The surface we are looking at belongs to a bacterial protein annotated as ammonia monooxygenase, of which this may be a single domain. Our binder, a nanobody, covers a stretch of strands and their flanking loops, where aromatic rings, prolines and small hydrophobic side chains lie alongside a group of arginines.

The target sequence: MKLRRWGDRAGEREGLTFWCPGCQGPHAVTTRGPGAWTFNGDLDAPVFSPSVLVQAEYPDGRRVCHSFVGMGGAPAGHIVFLSDCTHALAGQTVPLPDWPGT

The starting nanobody: QVQLVETGGGLVQPGGSLRLSCAASGFTFEDYWFGWARQVPGKGLEWVSYIDDDGNEIYQSSVKGRFTISRDNAKSTVYLQMNSLKPEDTAVYYCARETLGYDSSGHYAFTYYWGQGTQVTVSS

Co-folded model of the target and the binder:
């Protein structure tokens, strides 16, 4: 399974999570509320619009992950990483993986 | 305010066990994802395990079958049970809670609140 549900119990935010192979960790998009992504409804071959930009301070430094899922040159169910990513998959297109483990 | 405090690190022999705890405060604990990440000296930080708000558990392949993440919503605490420890598990372990919002420039940001970390040393 490529996608998992997330949201707060107040119902203010709701969305989907996926495993980012570049960051080797979860990313999320919102599917309801202000600034929500569009989602094609396909859990096996997702397409999100617009791009997913994650800029985060980690204990070991700043990280940037900038990607398209199912667009921007990536087929549905794939993720393409833009060149501004700080991880090793920058500039590459790979299948969006299933969540590791259960 | 949001606070995550890790405890339970220490020195252990190969094959031994430790249980890490992450006490959380300042927010509605049950609404959030939590995870454990580790930093091996001289290497970048890597995610180890995650637990979602429904209690679904996710593990990196290198720890699957040896580590167990859990949460106790009544105690606002996340745990990492580490069994069959190996020297390569030596690291500073950090607890994290996801956060999601817009940054000051108006870009959408997904990031984390981090604890201060706890040292785990596996040494013969």
């Amino acid at each position: 399974m490529k996608l998992r549900r997330w949201g707060d119990r107040a119902g203010e935010r709701e969305g989907l999570t996926f495993w980012c192979p570049g960051c080797q960790g979860p990313h999320a998009v919102t599917t309801r509320g202000p600034g929500a992504w569009t989602f094609n409804g396909d859990l096996d071959a997702p397409v999100f619009s617009p791009s997913v930009l994650v800029q985060a301070e980690y204990p070991d430094g700043r990280r940037v992950c900038h990607s398209f899922v199912g667009m921007g040159g990536a087929p549905a169910g794939h993720i393409v990483f833009l060149s501004d990513c700080t991880h090793a998959l920058a500039g590459q297109t790979v299948p969006l993986p299933d969540w590791p483990g259960t | 305010q949001v606070q995550l405090v890790e405890t339970g690190g220490g020195l252990v022999q190969p094959g031994g066990s430790l249980r890490l705890s992450c006490a959380a405060s300042g927010f509605t604990f049950e609404d959030y994802w939590f995870g454990w990440a580790r930093q091996v000296p001289g290497k970048g930080l890597e995610w180890v395990s995650y637990i979602d708000d429904d209690g679904n558990e996710i593990y990196q392949s290198s720890v699957k079958g040896r580590f167990t993440i859990s949460r106790d919503n009544a105690k606002s605490t996340v745990y990492l049970q580490m069994n069959s420890l190996k020297p390569e598990d030596t690291a500073v372990y950090y607890c994290a809670r996801e956060t999601l919002g817009y940054d000051s420039s108006g870009h959408y940001a997904f990031t984390y609140y981090w604890g201060q970390g706890t040292q785990v040393t596996v040494s013969s």

Every structure and outcome here is a model's prediction, and none comes from the bench. Numbering runs sequentially along each chain, without an antibody scheme.

At the outset, acidic residues in the binder's CDR1 and CDR2 pair with target Arg9 and Arg5. CDR3 lies across the strands, and framework residues Leu45, Trp47 and Trp114 gather around target Tyr58. We compare each mutant with the working design, the best one so far.

## D54E/Y59F/Y108I

D54E/Y59F/Y108I is predicted to be tolerated, with no gain, so we keep the starting design. In CDR2, Glu54 gives up the salt bridge to target Arg5, while position 59 stays peripheral. In CDR3, Ile108 keeps target Thr30 but loses Trp37. Those lost contacts seem dispensable here.

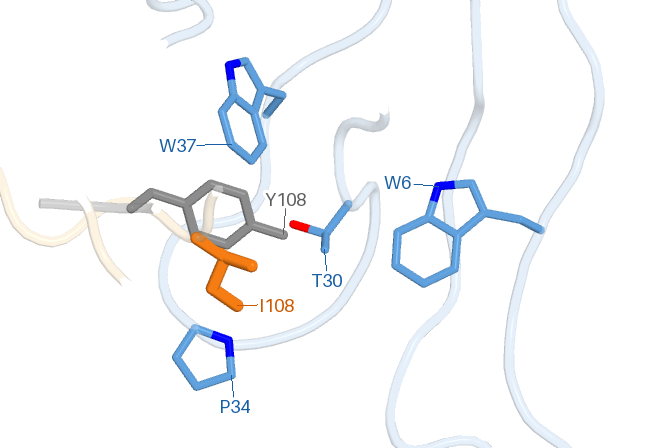
Y108I beside target Trp6, Thr30, Pro34 and Trp37, with the old side chain gray, the new one orange and the target blue. These views use one predicted model apiece and draw its polar contacts as dashes; a bond that most other predictions lack is treated as absent in the text.

## L100H

L100H, in CDR3, leaves predicted binding about the same. Leucine rests against target Trp6 and Arg13, and histidine keeps only Trp6, which suggests that touching Arg13 from here adds little.

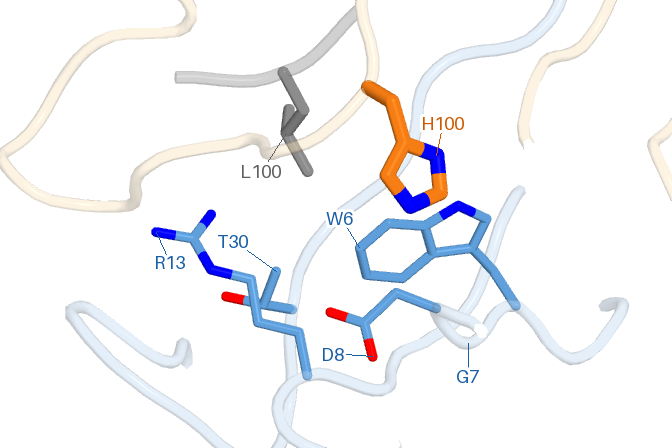
L100H near target Trp6 and Arg13.

## D54N/S105G/F110Q

The model also tolerates D54N/S105G/F110Q. Binder Asn54 loses the Arg5 salt bridge, and position 105 has no lasting contact either way. In CDR3, Phe110 covers target His27, Ala28 and Val54. Glutamine keeps Val54 and hydrogen bonds to the backbone of Pro26 and Ala28, perhaps compensating for the ring.

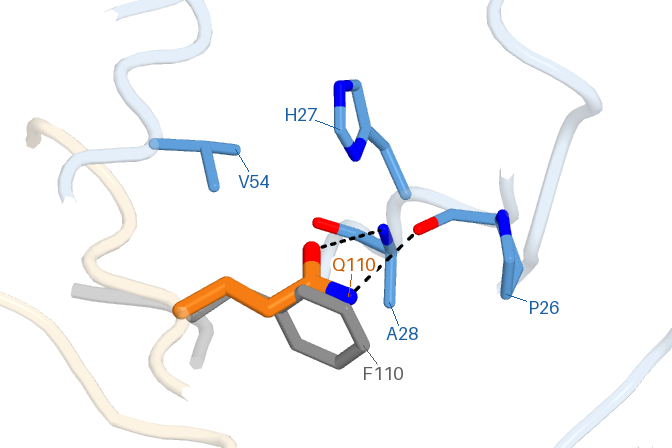
F110Q against target Pro26, His27, Ala28 and Val54.

## D53E

With D53E, binding is expected to change little. This CDR2 aspartate only grazes target Gly7. The longer glutamate also brushes Trp6 and Arg9, but forms no salt bridge.

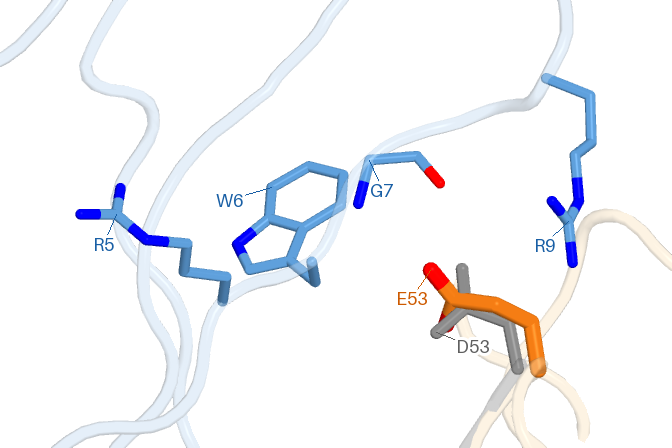
D53E near target Trp6, Gly7 and Arg9.

## E30Q/Y50T

E30Q/Y50T comes out neutral in the prediction. In CDR1, Gln30 lacks the charge that pairs with target Arg9, and in CDR2, Thr50 falls short of target Trp19 and Pro26, which tyrosine reaches. Binder Trp47 picks up Trp19, possibly softening the loss.

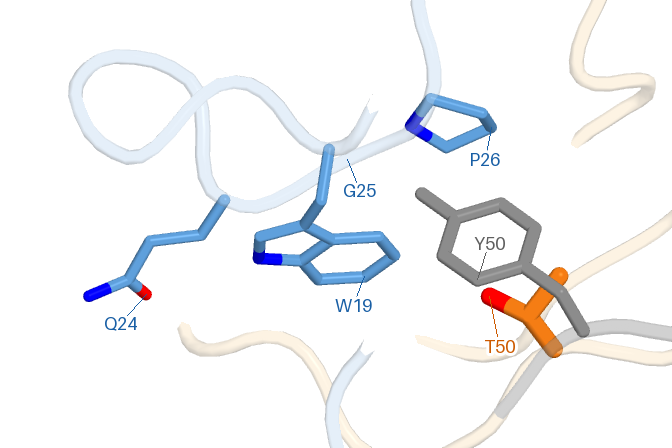
Y50T near target Trp19 and Pro26.

## Y112L

Y112L is about as likely to bind as the start, by the model. This CDR3 position loses its hydrogen bond to the backbone of target Pro26, but leucine stays against Tyr58 and adds Ala56, so hydrophobic contact may suffice. Our working design is still the original.

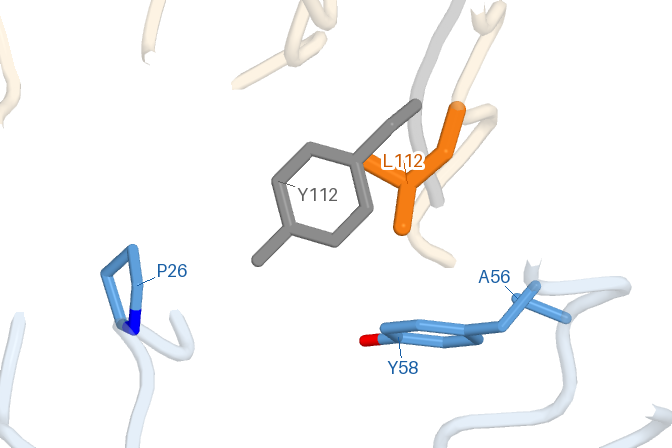
Y112L with target Pro26, Ala56 and Tyr58.

## L100P/Y108T

The CDR3 pair L100P/Y108T is predicted to be advantageous. Pro100 holds target Trp6 and releases Arg13. Thr108 merely skims target Trp37 and Leu53, where tyrosine leans on Thr30 and Trp37. Elsewhere, binder Trp47 gains target Trp19 and Pro100.

Proline restricts the backbone and may favor a suitable loop shape, but we cannot separate the two replacements. Both enter the working design.

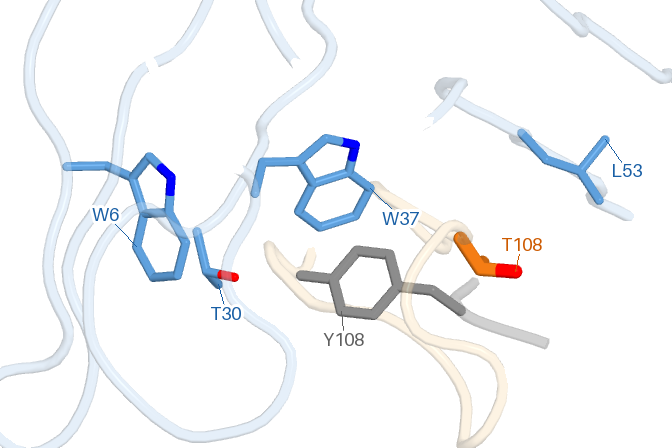
Y108T among target Trp6, Thr30, Trp37 and Leu53.

## T28E/N56P/A109G

Add T28E/N56P/A109G, and the nanobody is predicted to bind much more tightly. In CDR1, position 28 goes from no stable contact to the fringe of target Arg9. In CDR2, Asn56 hardly meets target Arg4, whereas Pro56 hydrogen bonds to it through its backbone and touches target Thr102.

In CDR3, Ala109 already pairs backbone to backbone with target Leu53. Glycine keeps that bond and adds one with Ala28, plausibly because losing the methyl group lets the chain settle between the strands. The credit belongs to the set, and we carry all three forward.

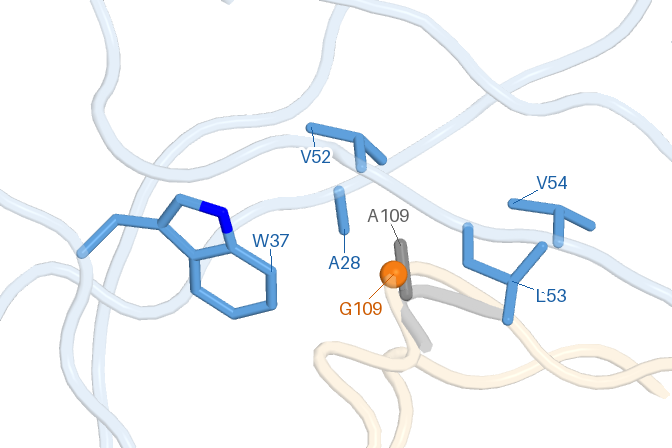
A109G beside target Ala28, Val52, Leu53 and Val54.

## D53P

D53P is predicted to be damaging. Neither residue at this CDR2 position holds the target steadily, so direct contacts do not explain it. The effect may be indirect, since binder Gly101 loses its backbone bond to target Arg13, and binder Phe110 loses target Val54.

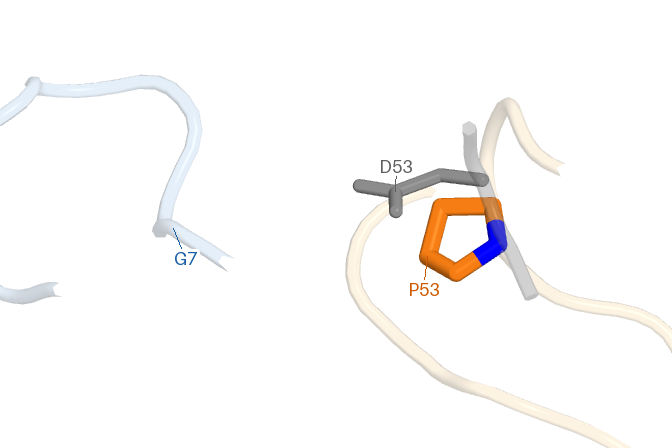
D53P near target Gly7.

## T99P/F110N

By the model, T99P/F110N is less likely to bind. In CDR3, position 99 goes from no lasting contact to a glancing one with target Ala28. In a shifted pose, Asn110 bonds to the backbone of target Glu57, abandoning the phenylalanine's patch of Pro26, His27, Ala28 and Val54. Either replacement could be responsible.

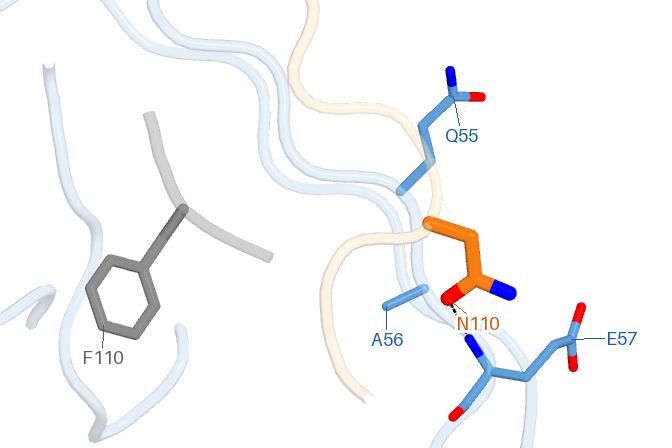
F110N near target Gln55, Ala56 and Glu57, with the old binder overlaid on the new pose.

## D54N/G109V/F110N

For D54N/G109V/F110N, the prediction is weaker binding. Binder Asn54 engages target Arg5 and Trp6, where the aspartate is by now idle. But Val109 loses glycine's backbone bonds to target Ala28 and Leu53, and Asn110 leaves the ring's patch for the backbone of target Gln55. CDR3 appears to have slipped from its seat.

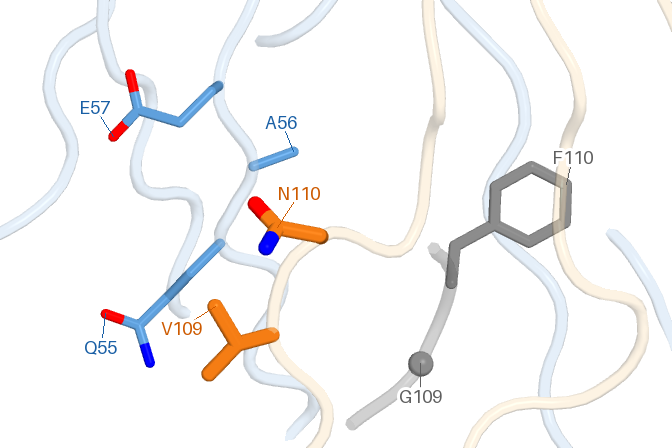
G109V/F110N near target Gln55, Ala56 and Glu57, with the old binder overlaid on the new pose.

## T99P

On its own, T99P is predicted to be severely damaging. Neither threonine nor proline keeps hold of the target, yet binder Pro100, Gly101 and His107 lose target Ala28, Arg13 and Pro50, respectively. Proline here probably distorts the loop that presents them.

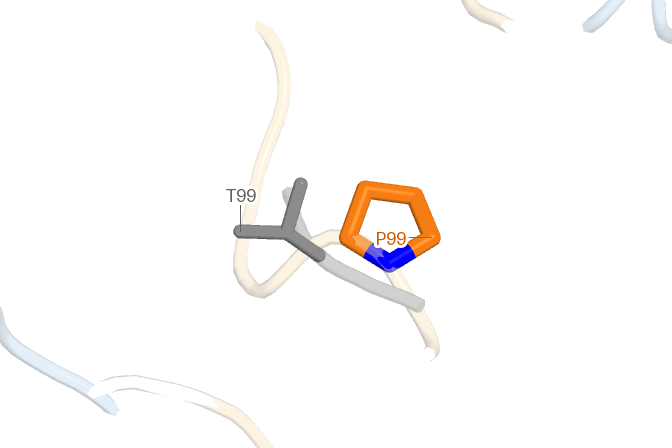
T99P, with no target residue near enough to draw.

## H107G

H107G makes binding far less likely in the model. Glycine preserves this CDR3 position's backbone bond with target Leu53 but loses histidine's contact with Pro50, and binder Gly109 loses its bond to target Ala28. The side chain may help anchor the whole segment.

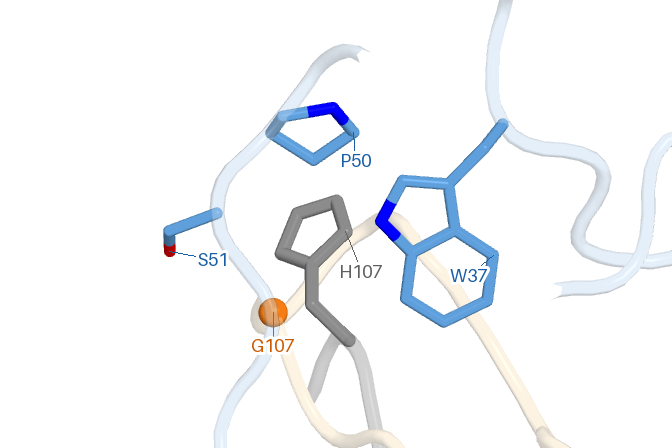
H107G beside target Trp37, Pro50 and Ser51.

## F110N

F110N alone is predicted to bind much more weakly. Asparagine still touches target His27 and Ala28 and hydrogen bonds to the backbone of Pro26 and Ala28, but no longer reaches Val54. The tolerated glutamine does reach Val54, so length may matter, although that mutant has other replacements and an earlier background.

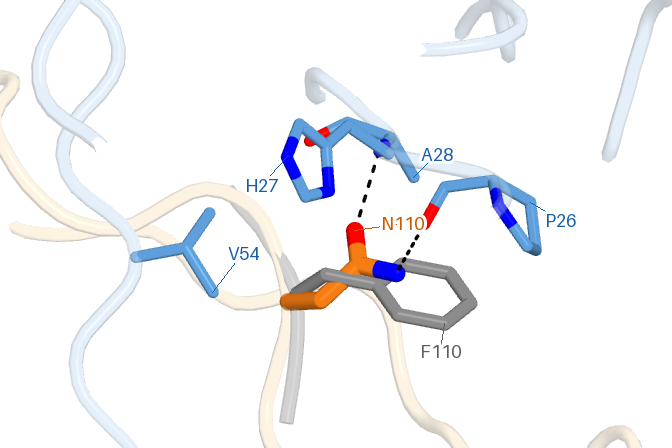
F110N against target Pro26, His27, Ala28 and Val54.

## W33Y

W33Y, in CDR1, is predicted to bind more tightly and joins the working design. Tyrosine keeps target Trp6 and lets go of Thr17. Meanwhile binder Asp54 gains contact with target Arg4 and a hydrogen bond to the backbone of Arg5. Perhaps the smaller ring lets CDR2 approach more closely.

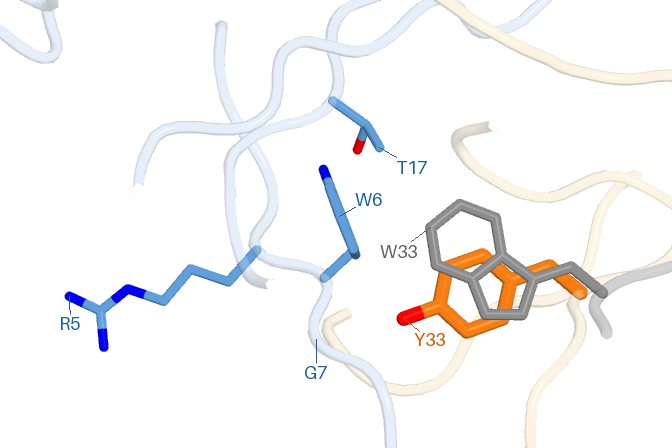
W33Y near target Arg5, Trp6 and Thr17.

## F110N with Tyr33 in place

In this background, F110N is again predicted to be highly damaging. Asparagine makes the same hydrogen bonds and again misses target Val54, while binder Ile58 loses target Trp19. Those bonds apparently cannot replace the ring's coverage.

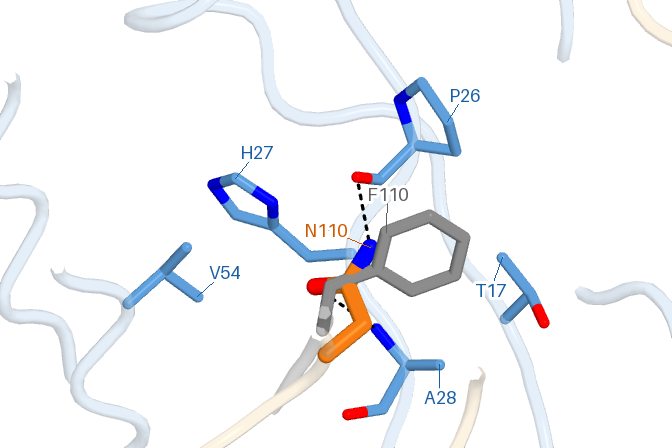
F110N with target Thr17, Pro26, His27, Ala28 and Val54.

## H107G/F110N

H107G/F110N lowers the modelled likelihood of binding. Binder Gly107 loses target Pro50, and Asn110 loses target Val54 despite gaining a main-chain bond with Ala28. The penalty is milder than for F110N alone, which the contacts do not clearly explain.

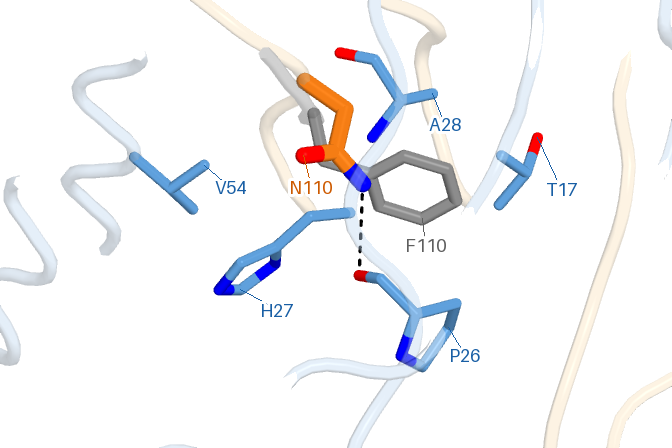
F110N in the double mutant, near target Pro26, His27, Ala28 and Val54.

## What this target wants

The best design overall carries T28E/W33Y/N56P/L100P/Y108T/A109G and is predicted to bind far more tightly than the start, with a confidently modelled interface.

Its sequence: QVQLVETGGGLVQPGGSLRLSCAASGFEFEDYYFGWARQVPGKGLEWVSYIDDDGPEIYQSSVKGRFTISRDNAKSTVYLQMNSLKPEDTAVYYCARETPGYDSSGHTGFTYYWGQGTQVTVSS

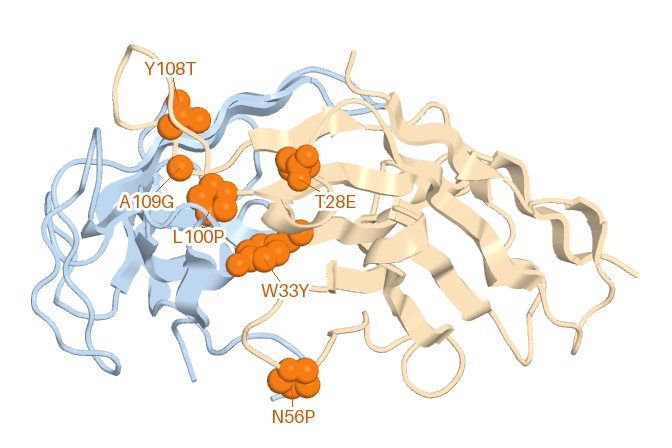
The final complex, with the target pale blue, the binder pale orange and side chains that differ from the start as orange spheres.

The predictions favor a CDR3 that pairs its backbone with target Ala28 and Leu53. That segment does best with histidine at 107 against target Pro50, glycine at 109, and phenylalanine at 110 spanning target Pro26, His27, Ala28 and Val54. The evidence is firmest for 107 and 110, since Gly109 arrives with other replacements.

Around that core, the favored design sets Tyr33 and Pro100 against target Trp6. Its acidic residues at 28, 30 and 31 face target Arg9, and Asp52, Asp54 and the backbone of Pro56 engage target Arg4. Hydrophobic residues cover the rest, with binder Leu45, Tyr112 and Trp114 on target Tyr58, and binder Trp47 and Ile58 on target Trp19. Position 108 does not seem to need a ring.

The predictions argue against proline at binder positions 53 and 99, glycine at 107 and asparagine at 110, even where that asparagine brings new hydrogen bonds.